User: The site I'm looking at includes the serine where bacterial acyl carrier proteins normally hold their phosphopantetheine arm.

My target is this acyl carrier protein: MKDIIKQTYMEVLEQTGAELLVPDLENDVILLESGLDSLGFAILVATLDEKLGFDPFTMMDRPFYPSTFGEFVDIYEKMNPNK

The starting minibinder, 94 residues long, is: SPPPVARYEILADKKTKKIIMTLIERDENGNVSIEIVILEGKKPKTSARKIFELFIPEKTLIKSLETGATYVPVIVAVIETDDTLFLAVEIFPQ

Predicted starting complex, target first:
């Protein structure tokens, strides 16, 4: 799960002309301070839905925006319908 | 009533599998910037809706925090056919 999210994150940076602002996407990295802006995040979630076949944010009862990369990955791991 | 400070458009087309976003913003000096982002995807209409649902609230919130003012997003166009989706939102100061 983490590897496909990292790969997709890097694809979105390239598509939006942004650069990674940290040496690596560690779990404690703040998402909106790592290279993605609000548009990049929206594109990332939409692209992951297309790749993975699910969107954990539409499966949640309330809106939640993860602060860190680790929190973002955990949502996908927890809500993954395939285990 | 004041004019909008931004307009965001998204056009998705199932035949071309493309999503085209146009981001139009006006700064405090009246300068207008336009950015165009082109994406591809297997489900362009679905992805376009998802992008807007996530982007518009976040962008509106960030703008309010940066300026100290309150902003309101308003849907100004929803045009949908079997093959296409066009959404437009304008951001107004409150």
């Amino acid at each position: 799960m983490k590897d496909i999210i990292k790969q997709t994150y890097m694809e979105v940076l390239e598509q939006t002309g942004a650069e990674l602002l940290v040496p690596d996407l560690e779990n404690d990295v703040i998402l909106l301070e790592s290279g993605l802006d609000s548009l990049g995040f929206a594109i990332l979630v939409a692209t992951l839905d297309e790749k993975l076949g699910f969107d954990p944010f539409t499966m949640m009862d309330r809106p939640f925006y993860p602060s860190t990369f680790g929190e973002f990955v955990d949502i996908y791991e927890k809500m993954n319908p395939n285990k | 009533s004041p004019p909008p400070v931004a307009r965001y458009e998204i056009l998705a087309d199932k035949k071309t599998k493309k999503i085209i976003m146009t981001l139009i913003e006006r700064d405090e000096n009246g300068n207008v910037s336009i950015e165009i982002v082109i994406l591809e995807g297997k489900k362009p209409k679905t992805s376009a809706r998802k992008i807007f649902e996530l982007f518009i609230p976040e962008k509106t919130l960030i703008k309010s925090l940066e300026t100290g003012a309150t902003y309101v997003p308003v849907i100004v166009a929803v045009i949908e056919t079997d093959d296409t989706l066009f959404l437009a939102v304008e951001i107004f100061p409150q």

Model: That serine is target S38. Every structure and binding effect here is a prediction, not an experimental finding. Each round is compared with the baseline, the best design so far.

User: Does S47->M, in the binder's helix, compromise recognition of the target?

Model: No, predicted recognition improves. Serine only grazes target A46 and E50, whereas methionine rests against A46 and T47, so the longer side chain probably fills a gap. M47 joins the baseline.

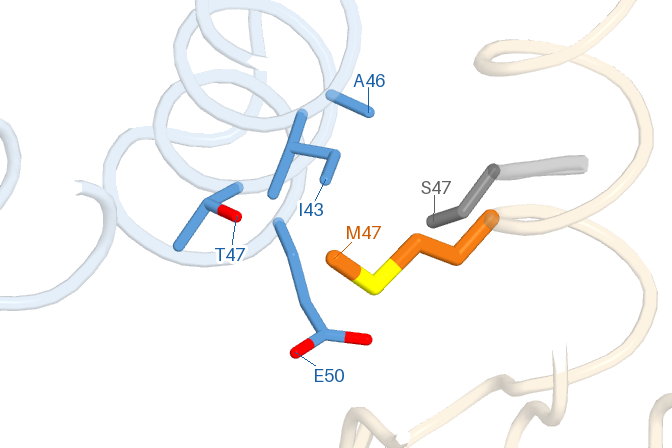
S47->M, with the old side chain gray, the new one orange, and target I43, A46, T47 and E50 blue. Throughout, dashed lines are the polar contacts of just the one model drawn; the text goes by what most predictions agree on, which may be fewer bonds.

User: Would L39->I in strand 3, with K42->T in a loop, make the binder better?

Model: Probably not; predicted binding looks unchanged. Isoleucine keeps target I43 but loses Q15. Threonine retains the backbone hydrogen bond to target E50 and trades packing there for another hydrogen bond, while binder K50 stops packing against target D49. The baseline stays.

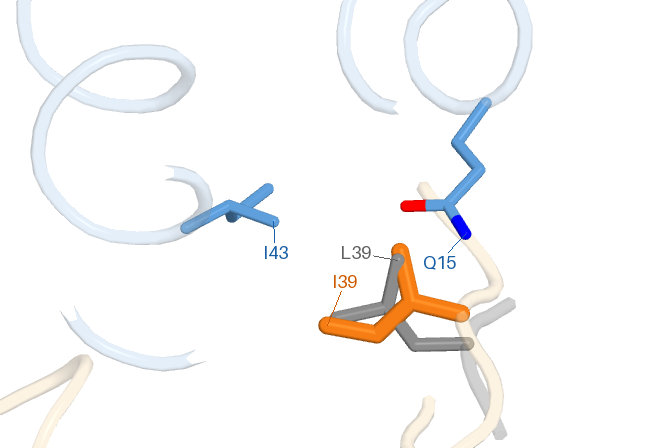
Binder L39->I beside target Q15 and I43.

User: Real talk, are Y8->L and I62->R together bad news for binding?

Model: No, good news: predicted binding rises. On strand 1, leucine reaches target L39, where tyrosine has no steady contact. In the helix, isoleucine merely brushes target S38, while arginine hydrogen-bonds to S38 and the L36 backbone and lies against D37. Binder M21, E35 and V37 also engage target I43, D37 and T16 respectively, though the K42–K43 loop loosens on target E50. Both edits carry forward, with neither separately credited.

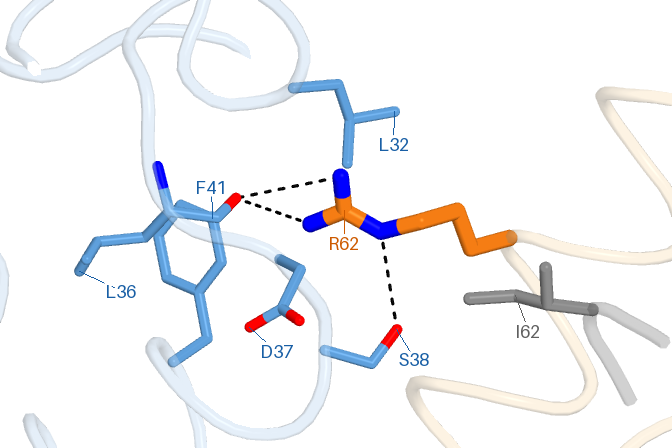
I62->R with target L32, L36, D37, S38 and F41.

User: How should L23->H with F55->L rank against the baseline?

Model: Far below it in predicted binding, so both are dropped. On strand 2, histidine loses leucine's contact with target L39. The helix's new L55 still touches target S38 and L39 and adds A42, but binder L8, K59 and R62 lose their respective contacts with target L39, S38 and the L36 backbone. Thinner nonpolar cover over target L39 may be responsible.

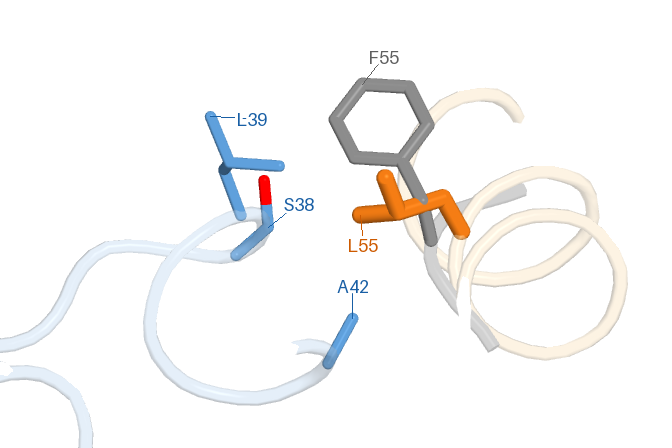
F55->L with target S38, L39 and A42.

User: Can I order F55->M alone without worrying about losing binding?

Model: No, binding is expected to drop. Methionine keeps target S38 and L39 and adds A42, but target L39 loses binder L8 and meets binder E35 instead. The rigid ring may organize this hydrophobic cluster better than a flexible chain does. F55 stays.

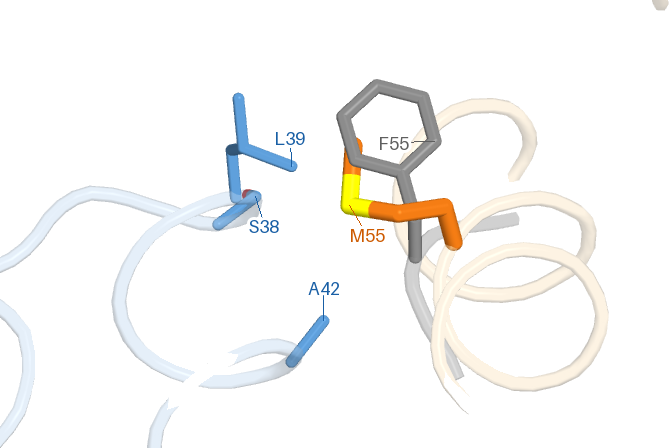
F55->M with target S38, L39 and A42.

User: Is the variant with M47->Y and F55->S predicted to be the better binder?

Model: No, it is predicted far worse and is set aside. No reliable bound arrangement emerges, so its contacts are unknown. Removing the ring from target S38 and L39 is a plausible cause, but tyrosine might also fit poorly by target A46 and T47.

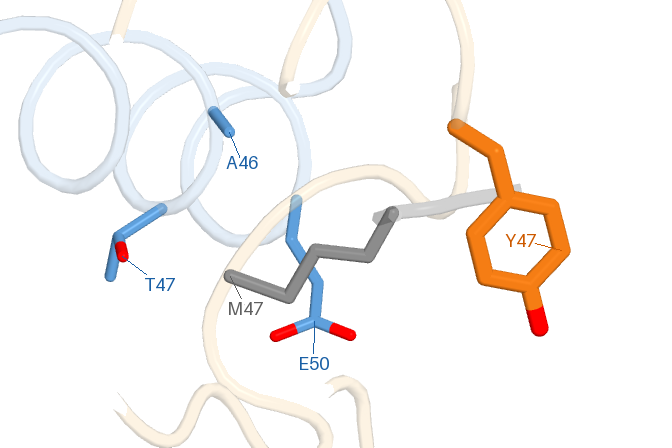
M47->Y laid onto the baseline's pose, near target A46, T47 and E50.

User: Does I38->V compromise recognition?

Model: No, predicted recognition is unaffected. Neither side chain at this strand 3 position steadily touches the target, which probably explains why trimming it matters little. The baseline keeps I38.

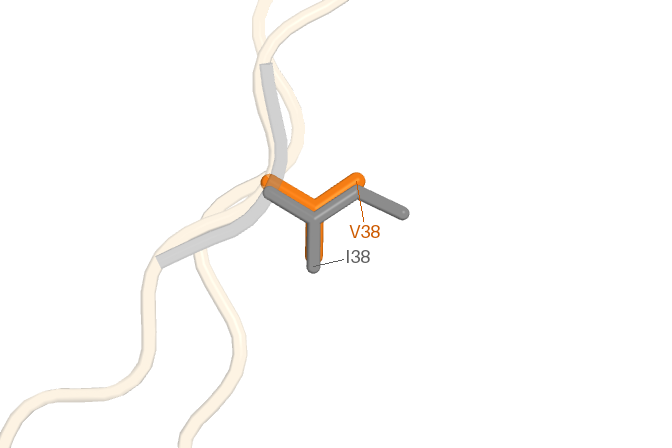
Binder I38->V, with no target residue close enough to draw.

User: Would E35->T, on the same strand, make the binder better?

Model: Probably not; the prediction looks far worse, with no dependable placement on the target. Binder E35 sits near target D37, so removing its charge might seem to relieve repulsion. The contacts don't explain this result. E35 stays.

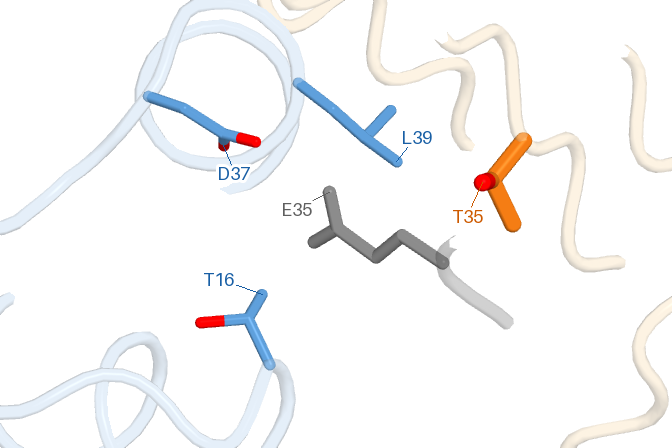
E35->T laid onto the baseline's pose, near target T16, D37 and L39.

User: Real talk, is E58->F bad news for binding?

Model: No, good news: modelled binding rises. Glutamate at this helix position touches only target S38, while phenylalanine settles among F41, A42, V45, F57 and Y65, a largely nonpolar pocket that likely suits a ring. The helix's other contacts shift: P57 gains target P63, L54 gains target A46, M47 swaps target T47 for E50, and I51 leaves target A42 and A46. F58 enters the baseline.

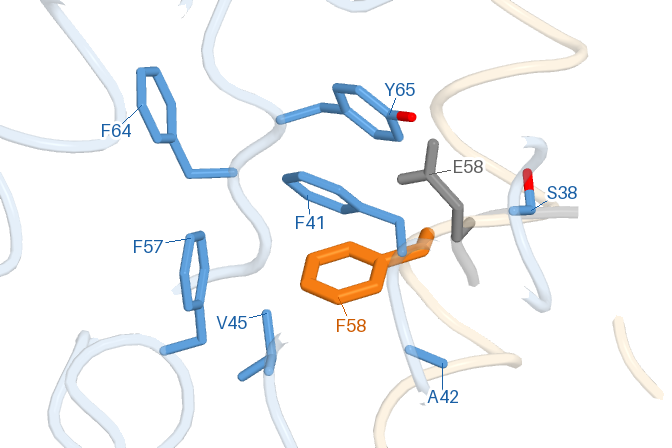
E58->F with target S38, F41, A42, V45, F57, F64 and Y65.

User: How should M47->H rank against that baseline?

Model: Level with it in predicted binding. Both side chains lie against target A46 and E50, suggesting that reach matters more here than exact chemistry. M47 stays.

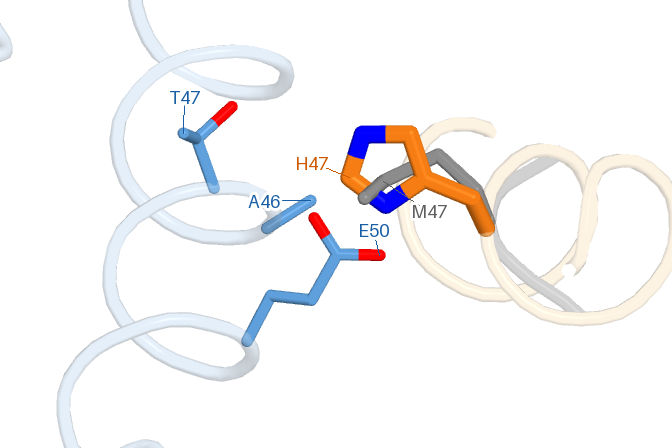
M47->H with target A46, T47 and E50.

User: Can I order the helix edits L61->V and R62->H without worrying about losing binding?

Model: Yes, binding is expected to hold steady. Valine keeps target Y65 but gives up P63 and F64. Baseline R62 now hydrogen-bonds to target Y65 and the L32 and L36 backbones; histidine bonds to S38 instead, still touching L32. Binder P57 and L65 also part from target P63 and L32, respectively. The contacts don't show why these losses cost so little. Neither edit is kept.

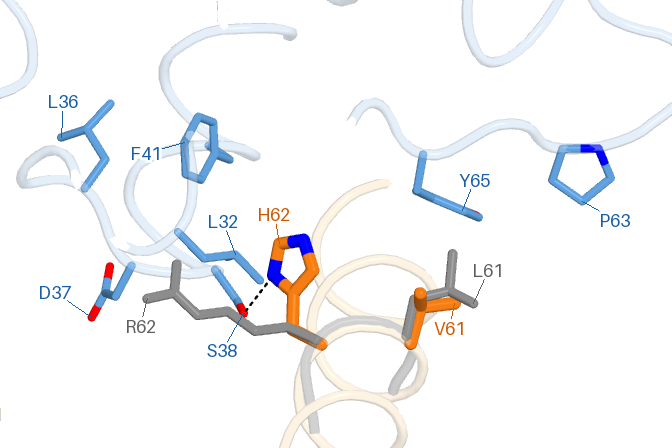
R62->H and L61->V with target L32, L36, D37, S38, F41, P63 and Y65.

User: Is the L8->E variant predicted to be the better binder?

Model: No, it is predicted far worse, without a trustworthy bound structure. Binder L8 rests on target L39, and burying a carboxylate against that greasy side chain would probably be costly. L8 stays.

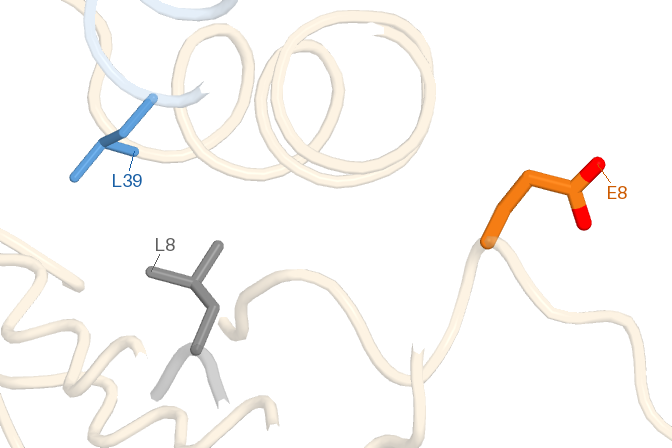
L8->E laid onto the baseline's pose, beside target L39.

User: Does L23->K compromise recognition?

Model: No, computed recognition is about the same. Lysine preserves leucine's contact with target L39, presumably through its hydrocarbon stem, and adds a salt bridge to D37. The cost of shedding water may offset that pairing. The baseline keeps L23.

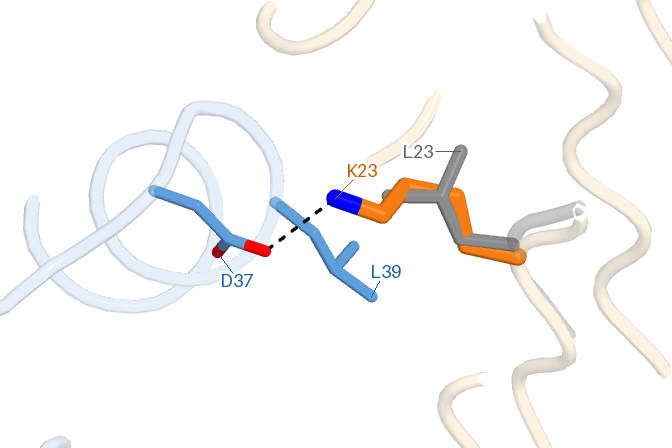
L23->K with target D37 and L39.

User: Would F58->L make the binder better?

Model: Probably not; predicted binding looks worse. Leucine keeps target F41, A42 and Y65 and adds a backbone hydrogen bond to S38, but misses V45 and F57. Binder I51 regains target A42 and A46, yet binder L61 loses target P63 and F64, and binder R62 loses its bond to target Y65. Leucine seems to underfill the pocket, and F58 stays.

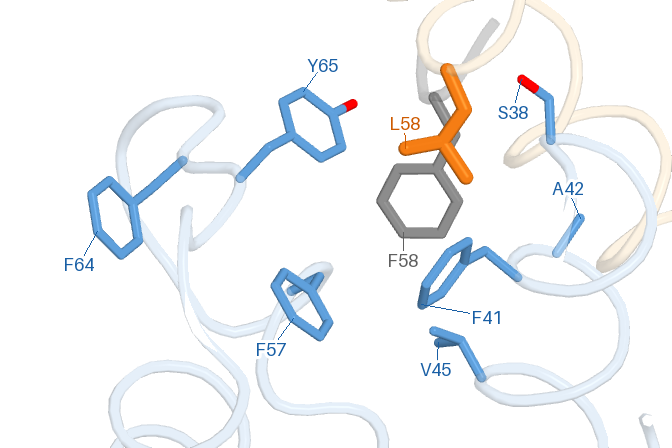
F58->L with target S38, F41, A42, V45, F57, F64 and Y65.

User: Real talk, is K59->Y bad news for binding?

Model: No, the prediction is neutral. Either side chain leans from the helix onto target S38, so the charge appears dispensable. Binder F58 gains a backbone hydrogen bond to that serine, while binder L65 loses target L32. K59 stays.

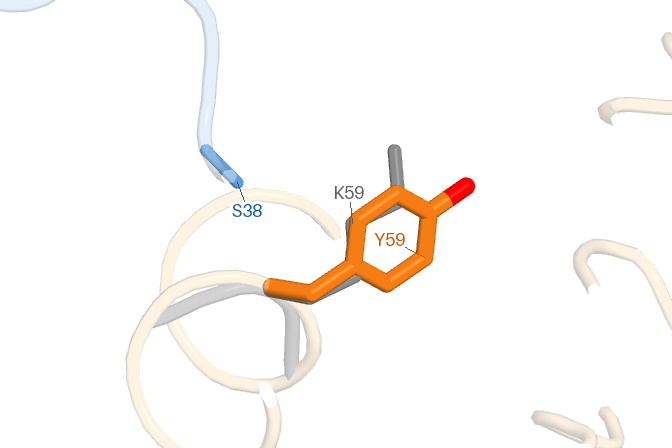
K59->Y beside target S38.

User: How should L54->K rank against the baseline?

Model: Level with it, as modelled. Lysine keeps target A42 and V45, loses A46 and forms a salt bridge with D55. Binder K50, one helical turn away, loses its own bridge to that aspartate, so one pairing seems simply to replace another. L54 stays.

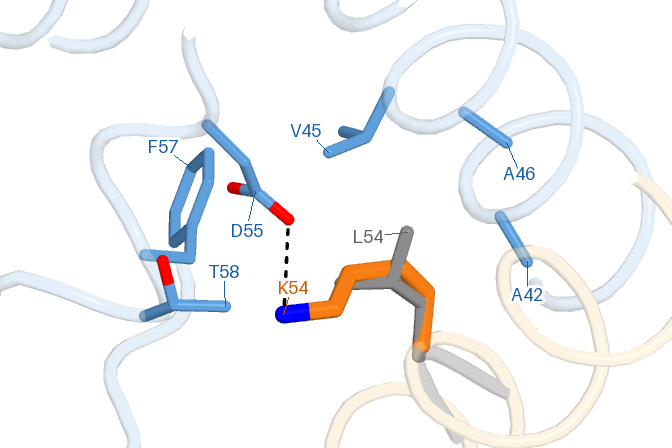
L54->K with target A42, V45, A46, D55, F57 and T58.

User: Can I order E35->R with L61->E without worrying about losing binding?

Model: No, predicted binding drops sharply, and no credible complex emerges. Arginine could in principle pair with target D37, but threonine has already fared badly in place of binder E35. Glutamate at 61 also puts charge where leucine meets target P63, F64 and Y65. Either edit could be responsible, and neither is kept.

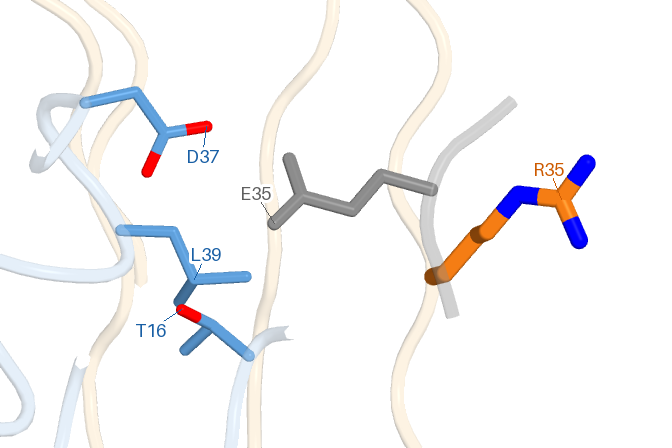
E35->R laid onto the baseline's pose, near target T16, D37 and L39.

User: Which design comes out best overall?

Model: The one carrying Y8->L, S47->M, E58->F and I62->R. It is predicted to bind far better than the start, with a confidently modelled interface.

Its sequence is: SPPPVARLEILADKKTKKIIMTLIERDENGNVSIEIVILEGKKPKTMARKIFELFIPFKTLRKSLETGATYVPVIVAVIETDDTLFLAVEIFPQ

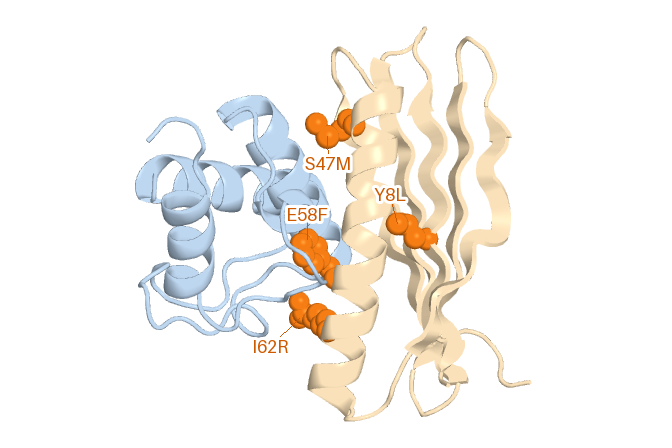
The final complex, with the target pale blue, the binder pale orange, and side chains that differ from the start as orange spheres.

User: So what does this target want from a binder?

Model: The predictions favor hydrophobic cover in two places. Target L39 is surrounded by binder L8, M21, L23 and F55, with phenylalanine preferred over methionine at 55 and lysine tolerated at 23. The pocket formed by target F41, A42, V45, F57 and Y65 favors phenylalanine at binder 58 over leucine or glutamate.

The edges are more permissive. Binder 47 favors a side chain that reaches target A46, such as methionine or histidine. Binder 61 and 62 suit a nonpolar residue against target Y65 followed by a hydrogen-bond donor, though neither position is tested alone.

The predictions argue against glutamate at binder 8, giving up the rings at 55 or 58, and replacing E35 just because it sits near a like charge. New salt bridges to target D37 or D55 bring no predicted gain, so the nonpolar packing deserves attention first.